# Mutating a minibinder against a streptococcal S24 family peptidase

The target was an S24 family peptidase from Streptococcus.

Target sequence: ETIEVDEQPPRHDIATKVSGDSMQPDYQDGDILYLVDKGLTTYNGDLAVIAYGDRSYFKKIYTENGRLRLVSLNDKYEDIILDVPPAEDTHIKIYAVVRVYREK

Starting binder: GYYVIEKKDIKNLIDAIKKEFKLKGDPEIEEEKKNRYLLKFIGEKGEEFWVNILKRKPDRLTVNVIVTLGDELLGLYQFIFDPKTKKLKRIN

The predicted pose of the binder on its target:
Amino acid sequence: ETIEVDEQPPRHDIATKVSGDSMQPDYQDGDILYLVDKGLTTYNGDLAVIAYGDRSYFKKIYTENGRLRLVSLNDKYEDIILDVPPAEDTHIKIYAVVRVYREK
Amino acid sequence: GYYVIEKKDIKNLIDAIKKEFKLKGDPEIEEEKKNRYLLKFIGEKGEEFWVNILKRKPDRLTVNVIVTLGDELLGLYQFIFDPKTKKLKRIN
Repeated sequence: ETIEVDEQPPRHDIATKVSGDSMQPDYQDGDILYLVDKGLTTYNGDLAVIAYGDRSYFKKIYTENGRLRLVSLNDKYEDIILDVPPAEDTHIKIYAVVRVYREK
Repeated sequence: GYYVIEKKDIKNLIDAIKKEFKLKGDPEIEEEKKNRYLLKFIGEKGEEFWVNILKRKPDRLTVNVIVTLGDELLGLYQFIFDPKTKKLKRIN
């Protein structure tokens, strides 16, 4: 989901809203993520939004044996291993999170 | 069904990948199935190039290269390889 906010956001390609509690406590349901497609160089265990087919994930991104390993900050959630390439005729997009906005 | 990757096409793809990333040496084969290979090259600075190859259409190979250092992702490259022309085309 993408939305517009009143404040002048930083430079970004897209904005989306956090859904659910898997990135608690640091990130809450409803937080706004500002995203950029930085290409190849921003993924050192940092936060990312991963578009994988028709699903998207907001997680820390790592690798494991040639696959993507997505790690939730909420330790109630297990890691997610994503095959690369996806089995479906689609491709992967990875966005770096450059700003988080929470209305208080 | 699914499609079978011919060994000559893997050999030609390895050559294309080595040229694309200026890699030396032979890769390790980490997984080998009829329609899928996973190869690993070691780069000069210790980075790993994980080459995931999937045949899901009769006339091409879907190729994703994940470059890593340890468990960190350094890059993700997505290609289509045409076995007839031996051309590797980046799609991201």

Every structure here, and every gain, loss or lack of change, was computed rather than measured.

## Round 1: R36K, G70E and E72N

The binder's Arg36 hydrogen-bonded to the backbone of target Val84, while Gly70 grazed target Thr63 and Glu72 lay against target Asn44. With R36K, G70E and E72N, the design scored below the start, which remained the current lead. None of the new residues kept a stable contact. Lost interactions probably contributed, though no single mutation could be blamed.

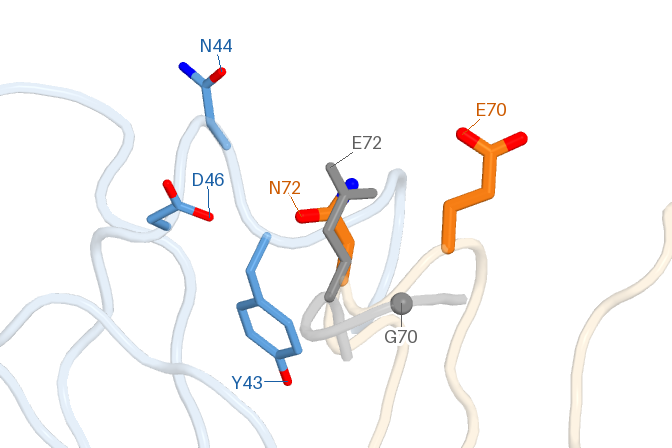
E72N and G70E near target Tyr43, Asn44 and Asp46, with old side chains gray, new ones orange and target residues blue. Throughout, dashed lines are the polar contacts of just the one model drawn; the text follows the consensus of the predictions, so the two can differ.

## Round 2: D71G

D71G removed a binder loop side chain that paired with target Arg69, at a residue whose backbone hydrogen-bonded to target Thr63. The predicted loss was large. Gly71 held on to neither partner, perhaps because glycine both lacks a polar side chain and loosens a loop.

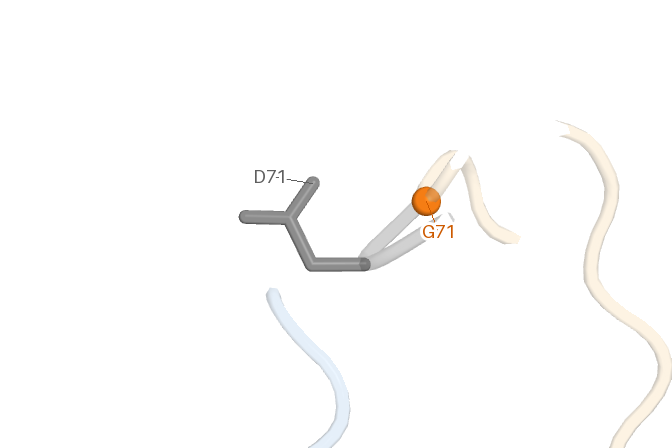
D71G, with the old binder laid onto the new pose and no target residue close enough to draw.

## Round 3: L74N and R90Y

L74N and R90Y replaced binder strand residues that only brushed target Leu40. The modelled interface deteriorated sharply. Neither replacement engaged the target, and binder Lys57 lost its salt bridge to target Asp89. The small contact changes did not explain so large a drop.

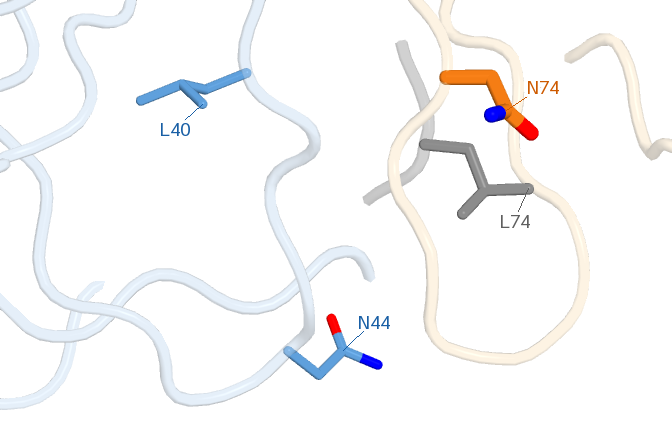
L74N near target Leu40 and Asn44.

## Round 4: W50L and T62W

W50L shrank the binder side chain covering target Asn65 and Gly66, and T62W enlarged one resting on target Pro85. The variant was much less likely to bind, by the model, and could not be placed reliably. Losing a flat aromatic surface or crowding the proline might each have been responsible.

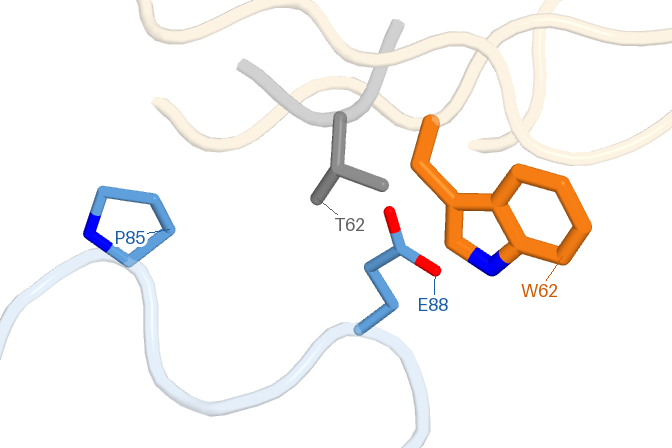
T62W beside target Pro85 and Glu88.

## Round 5: E31Q, D71N and I91L

E31Q and D71N neutralized the binder residues paired with target Arg67 and Arg69, respectively, while I91L changed a residue with no lasting contact. The modelled interface improved, and all three were carried forward.

Asn71 now lay against target Asn44 and hydrogen-bonded to it, including backbone to backbone. Gln31 and Leu91 made no persistent contacts, but binder Glu32 took over the salt bridge to target Arg67. The resettled loop may have helped, although no mutation was isolated. Together with round 2, this suggested that position 71 could spare its charge more easily than its side chain.

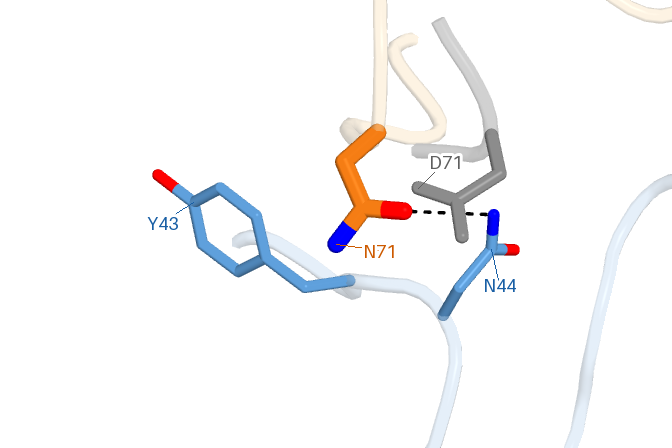
D71N beside target Tyr43 and Asn44, with the old binder laid onto the new pose.

## Round 6: N52Q

N52Q lengthened a binder side chain that hydrogen-bonded to the backbone of target Gly66 and touched target Val84. It was predicted to be severely damaging, leaving no trustworthy pose. The amide was conserved, so reach was the likely problem: an extra methylene can push a hydrogen-bonding group past its partner.

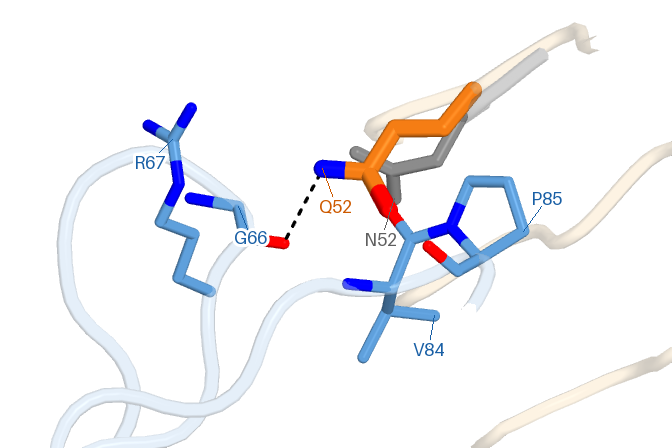
N52Q among target Gly66, Arg67, Val84 and Pro85.

## Round 7: L54G and E72K

L54G removed a binder side chain lying on target Pro85, and E72K reversed the charge of one that by now sat against target Thr41 and Tyr43. The pair brought a predicted gain and entered the current lead.

Lys72 kept the same neighbors, while Gly54 only skimmed the proline. Binder Arg36 and Arg56 both gained salt bridges to target Asp83, at the cost of some backbone hydrogen bonds. Removing the leucine may have let them rearrange, and lysine may have suited this acidic target, but the round could not separate these effects.

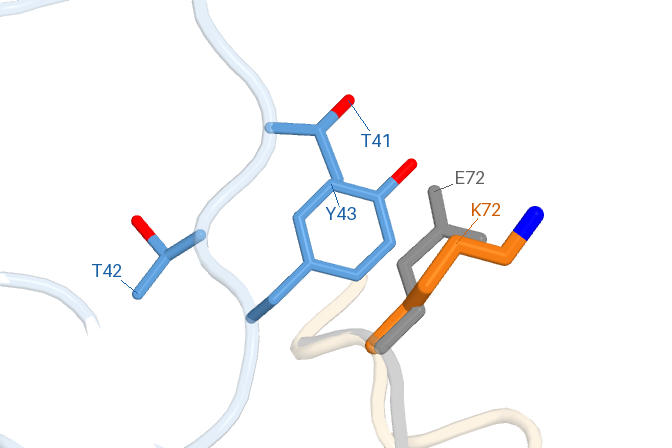
E72K alongside target Thr41, Thr42 and Tyr43.

## Round 8: T62Y and K72D

The binder's Thr62 touched target Pro85 and Glu88, and its Lys72 touched target Thr41 and Tyr43. T62Y with K72D scored far below the current lead, and the placement became uncertain. An aromatic residue at 62 had again accompanied a steep drop, but the short acid at 72 was an equally plausible cause.

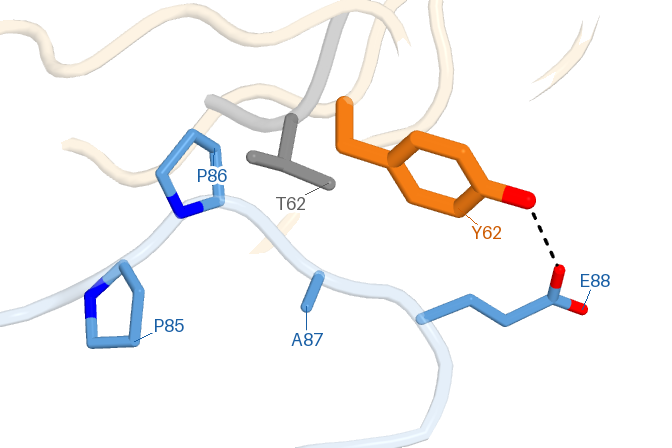
T62Y near target Pro85, Pro86, Ala87 and Glu88.

## Round 9: K72E

K72E returned glutamate to the binder position facing target Thr41 and Tyr43. The result was a large predicted loss, with no dependable pose. Since this variant amounted to the round 5 design plus L54G, the glycine alone could not account for the gain in round 7. Glutamate had been workable alongside Leu54, so its cost apparently depended on the rest of the binder.

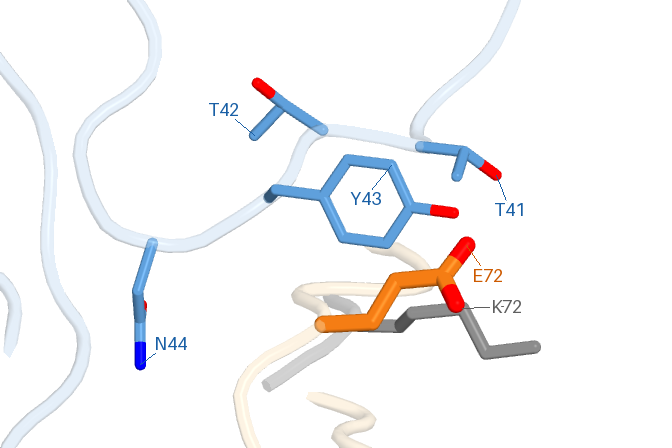
K72E near target Thr41, Thr42, Tyr43 and Asn44.

## Round 10: L38F, L76M and L91F

L38F, L76M and L91F replaced binder leucines that, respectively, grazed target Asn65 and rested against target Ile92 and Glu88. The modelled interface deteriorated badly. Phe38 stayed peripheral, Met76 extended to target Ile94, and Phe91 moved to target His91. Meanwhile binder Arg36, Thr62 and Asn64 lost contacts along the target's Pro85 to Glu88 loop, which may have outweighed the additions.

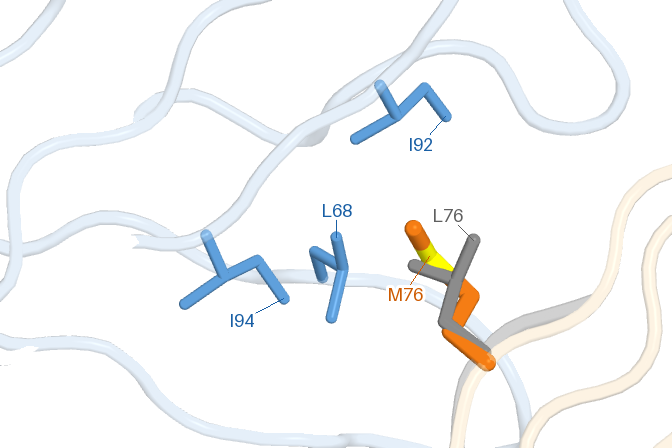
L76M against target Leu68, Ile92 and Ile94.

## Round 11: E32D, I53M and R60E

E32D shortened the binder's partner for target Arg67, I53M altered a residue just within reach of target Pro85, and R60E reversed the charge paired with target Glu88. By the model, this design was far less likely to bind, and its pose was unreliable. Repulsion between binder Glu60 and target Glu88 was a reasonable suspect, though untested on its own.

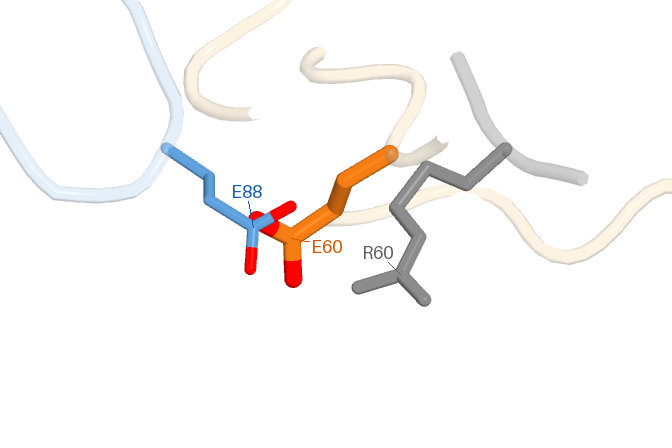
R60E near target Glu88, with the variant laid onto the earlier design's pose.

## Round 12: R56E, L73V and Q78Y

Binder Arg56 paired with target Asp83 and hydrogen-bonded to the backbone of target Pro85 and Pro86. Binder Leu73 shared a backbone hydrogen bond with target Thr42, and binder Gln78 bonded to the backbone of target Thr90 and Ile92. Combining R56E, L73V and Q78Y gave a predicted loss.

The binder took a different pose, with Glu56 disengaged, Val73 on target Pro85, and Tyr78 by target Thr63, Glu64 and Asn65. Altering several polar anchors together probably left too little to hold the earlier orientation.

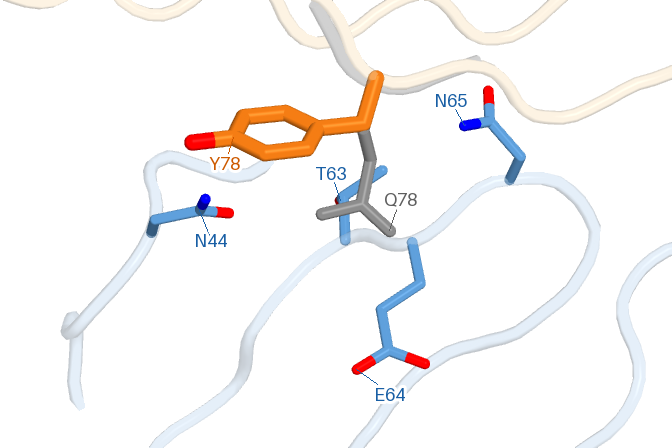
Q78Y near target Thr63, Glu64 and Asn65, with the old binder laid onto the new pose.

## Round 13: K72V

K72V put a short, branched side chain where the binder's lysine met target Thr41 and Tyr43. It scored well below the current lead, by a wide margin. Val72 still touched both, but binder Arg36, Arg56 and Arg60 lost contacts with target Pro85 or Glu88. Merely avoiding an acid was therefore insufficient, and lysine's length, charge or both seemed to matter.

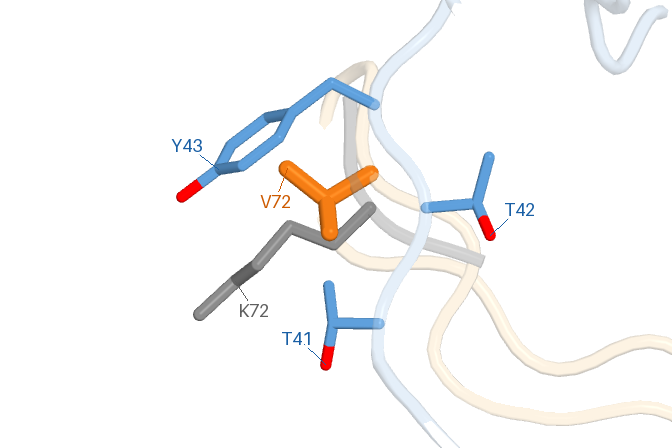
K72V beside target Thr41, Thr42 and Tyr43.

## Round 14: N64L

N64L exchanged a polar binder side chain for a similarly sized hydrocarbon against target Val84, Pro85 and Pro86. It was predicted to be advantageous and joined the current lead. Leu64 kept those neighbors, while binder Asn52 gained contact with target Pro85 and binder Leu76 with target Leu68 and Ile94. Burying an amide costs it its hydrogen bonds to water, so leucine probably suited this nonpolar patch better.

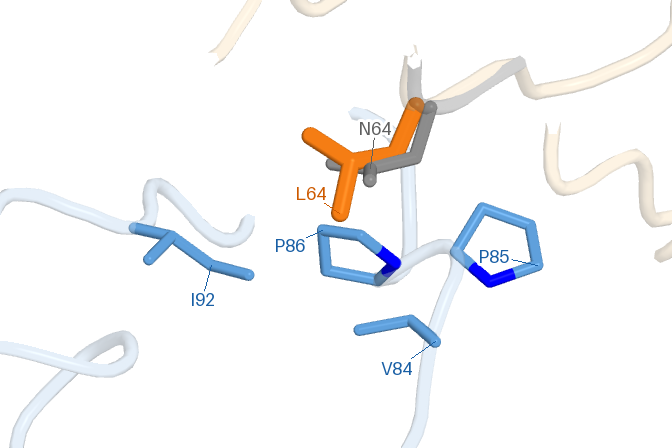
N64L against target Val84, Pro85, Pro86 and Ile92.

## Round 15: L91N

L91N made a residue near the binder's C terminus polar, where it had leaned on target Glu88. The mutation was predicted to be tolerated, without benefit, and was not kept. Asn91 hydrogen-bonded to the backbone of target Glu88 and, through its own backbone, to target His91. At an interface edge, such bonds may merely replace those made with water.

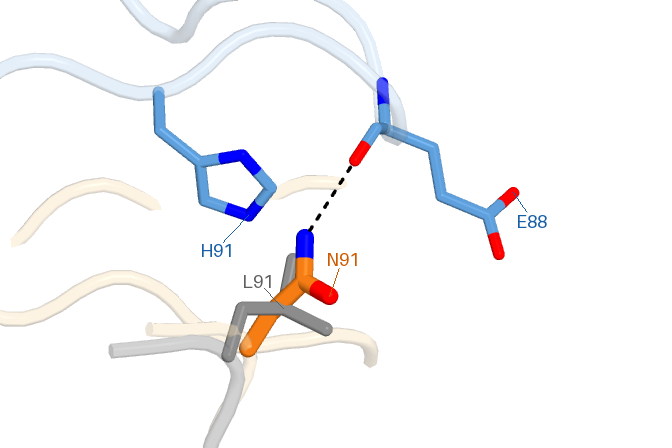
L91N near target Glu88 and His91.

## Round 16: E32A, R60F and L64F

E32A and R60F removed the binder charges paired with target Arg67 and Glu88, and L64F enlarged the residue on target Val84, Pro85 and Pro86. The model rated this variant less likely to bind.

Both salt bridges disappeared, though Phe60 still touched target Glu88. Phe64 additionally reached target Leu68 and Ile92, while binder Asn52 and Leu76 lost contacts. The ring may have displaced its neighbors, but the missing charges confounded that reading.

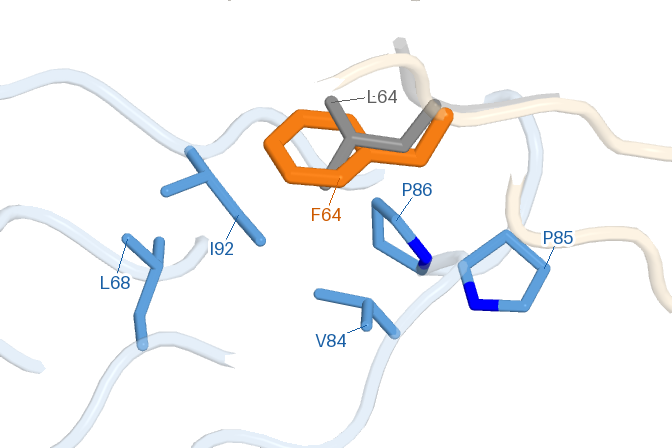
L64F among target Leu68, Val84, Pro85, Pro86 and Ile92.

## Round 17: E32L, R36H and R60Q

E32L, R36H and R60Q replaced binder residues that formed salt bridges with target Arg67, Asp83 and Glu88, respectively. The design scored about level with the current lead, which stayed in place. Leu32 lost contact, His36 only brushed target Val84 and Pro85, and Gln60 hydrogen-bonded to target Glu88. These salt bridges thus seemed dispensable, pointing toward the phenylalanines in round 16 and toward more than a missing ion pair in round 11.

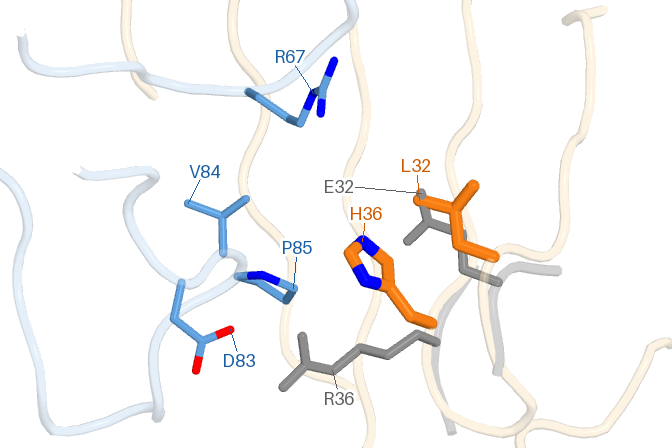
R36H and E32L near target Arg67, Asp83, Val84 and Pro85.

## Round 18: I53F

I53F enlarged a binder strand residue in marginal contact with target Pro85. The modelled interface was essentially unchanged, and isoleucine was retained. Phe53 stayed equally marginal, probably because this side chain pointed away from the target.

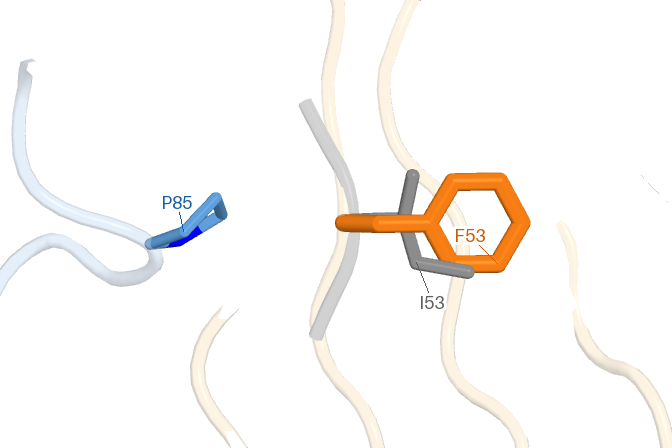
I53F near target Pro85.

## Round 19: L91T

L91T placed a small polar side chain where the binder's leucine met target Glu88. It brought neither a predicted gain nor a loss and was not adopted. Thr91 only grazed target His91, consistent with a position that contributed little.

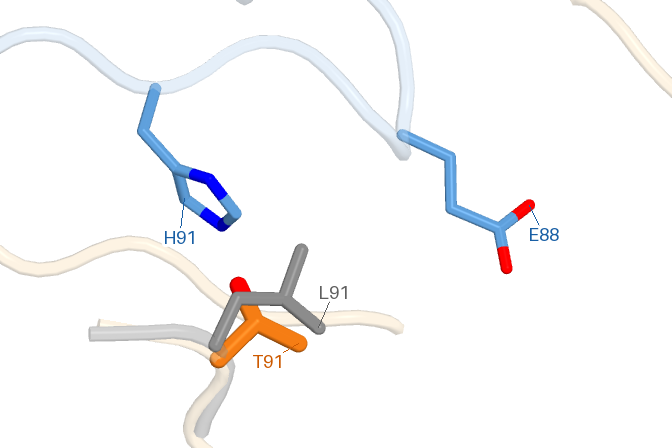
L91T near target Glu88 and His91.

## The final design and what the target favors

The best design came from round 14 and carried E31Q, L54G, N64L, D71N, E72K and I91L. It scored far above the start, with a confidently modelled interface.

Final binder: GYYVIEKKDIKNLIDAIKKEFKLKGDPEIEQEKKNRYLLKFIGEKGEEFWVNIGKRKPDRLTVLVIVTLGNKLLGLYQFIFDPKTKKLKRLN

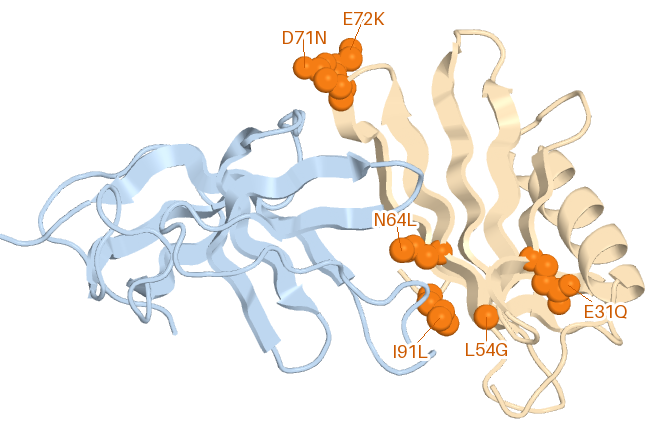
The final complex, with the target pale blue, the binder pale orange and side chains that differ from the start as orange spheres.

The predictions favored a binder sheet presenting medium-sized hydrophobic residues to the target's nonpolar patch. Leu64 on target Val84, Pro85 and Pro86 was the clearest single improvement, supported by binder Ile66 and Leu76 around target Leu68 and Ile94. Nearby, the model preferred asparagine to the longer glutamine at binder position 52, which bonded to the backbone of target Gly66.

Along target Thr41 to Asn44, the predictions favored a hydrogen-bonding residue such as asparagine at binder position 71 and, with Gly54 present, lysine at 72. Binder Leu73 added a backbone hydrogen bond there. Binder Trp50, Arg56 and Gln78 also carried the modelled interface, although none was tested alone. Position 91 accepted small polar residues, 53 accepted phenylalanine, and the salt bridges from 32, 36 and 60 could be given up together.

The model argued most directly against glycine at binder position 71, glutamine at 52, and glutamate or valine at 72 in the Gly54 background. With less certainty, since other mutations came along, it disfavored aromatic bulk at 62 or 64 and acids at 56 or 60, facing the target's already acidic loop.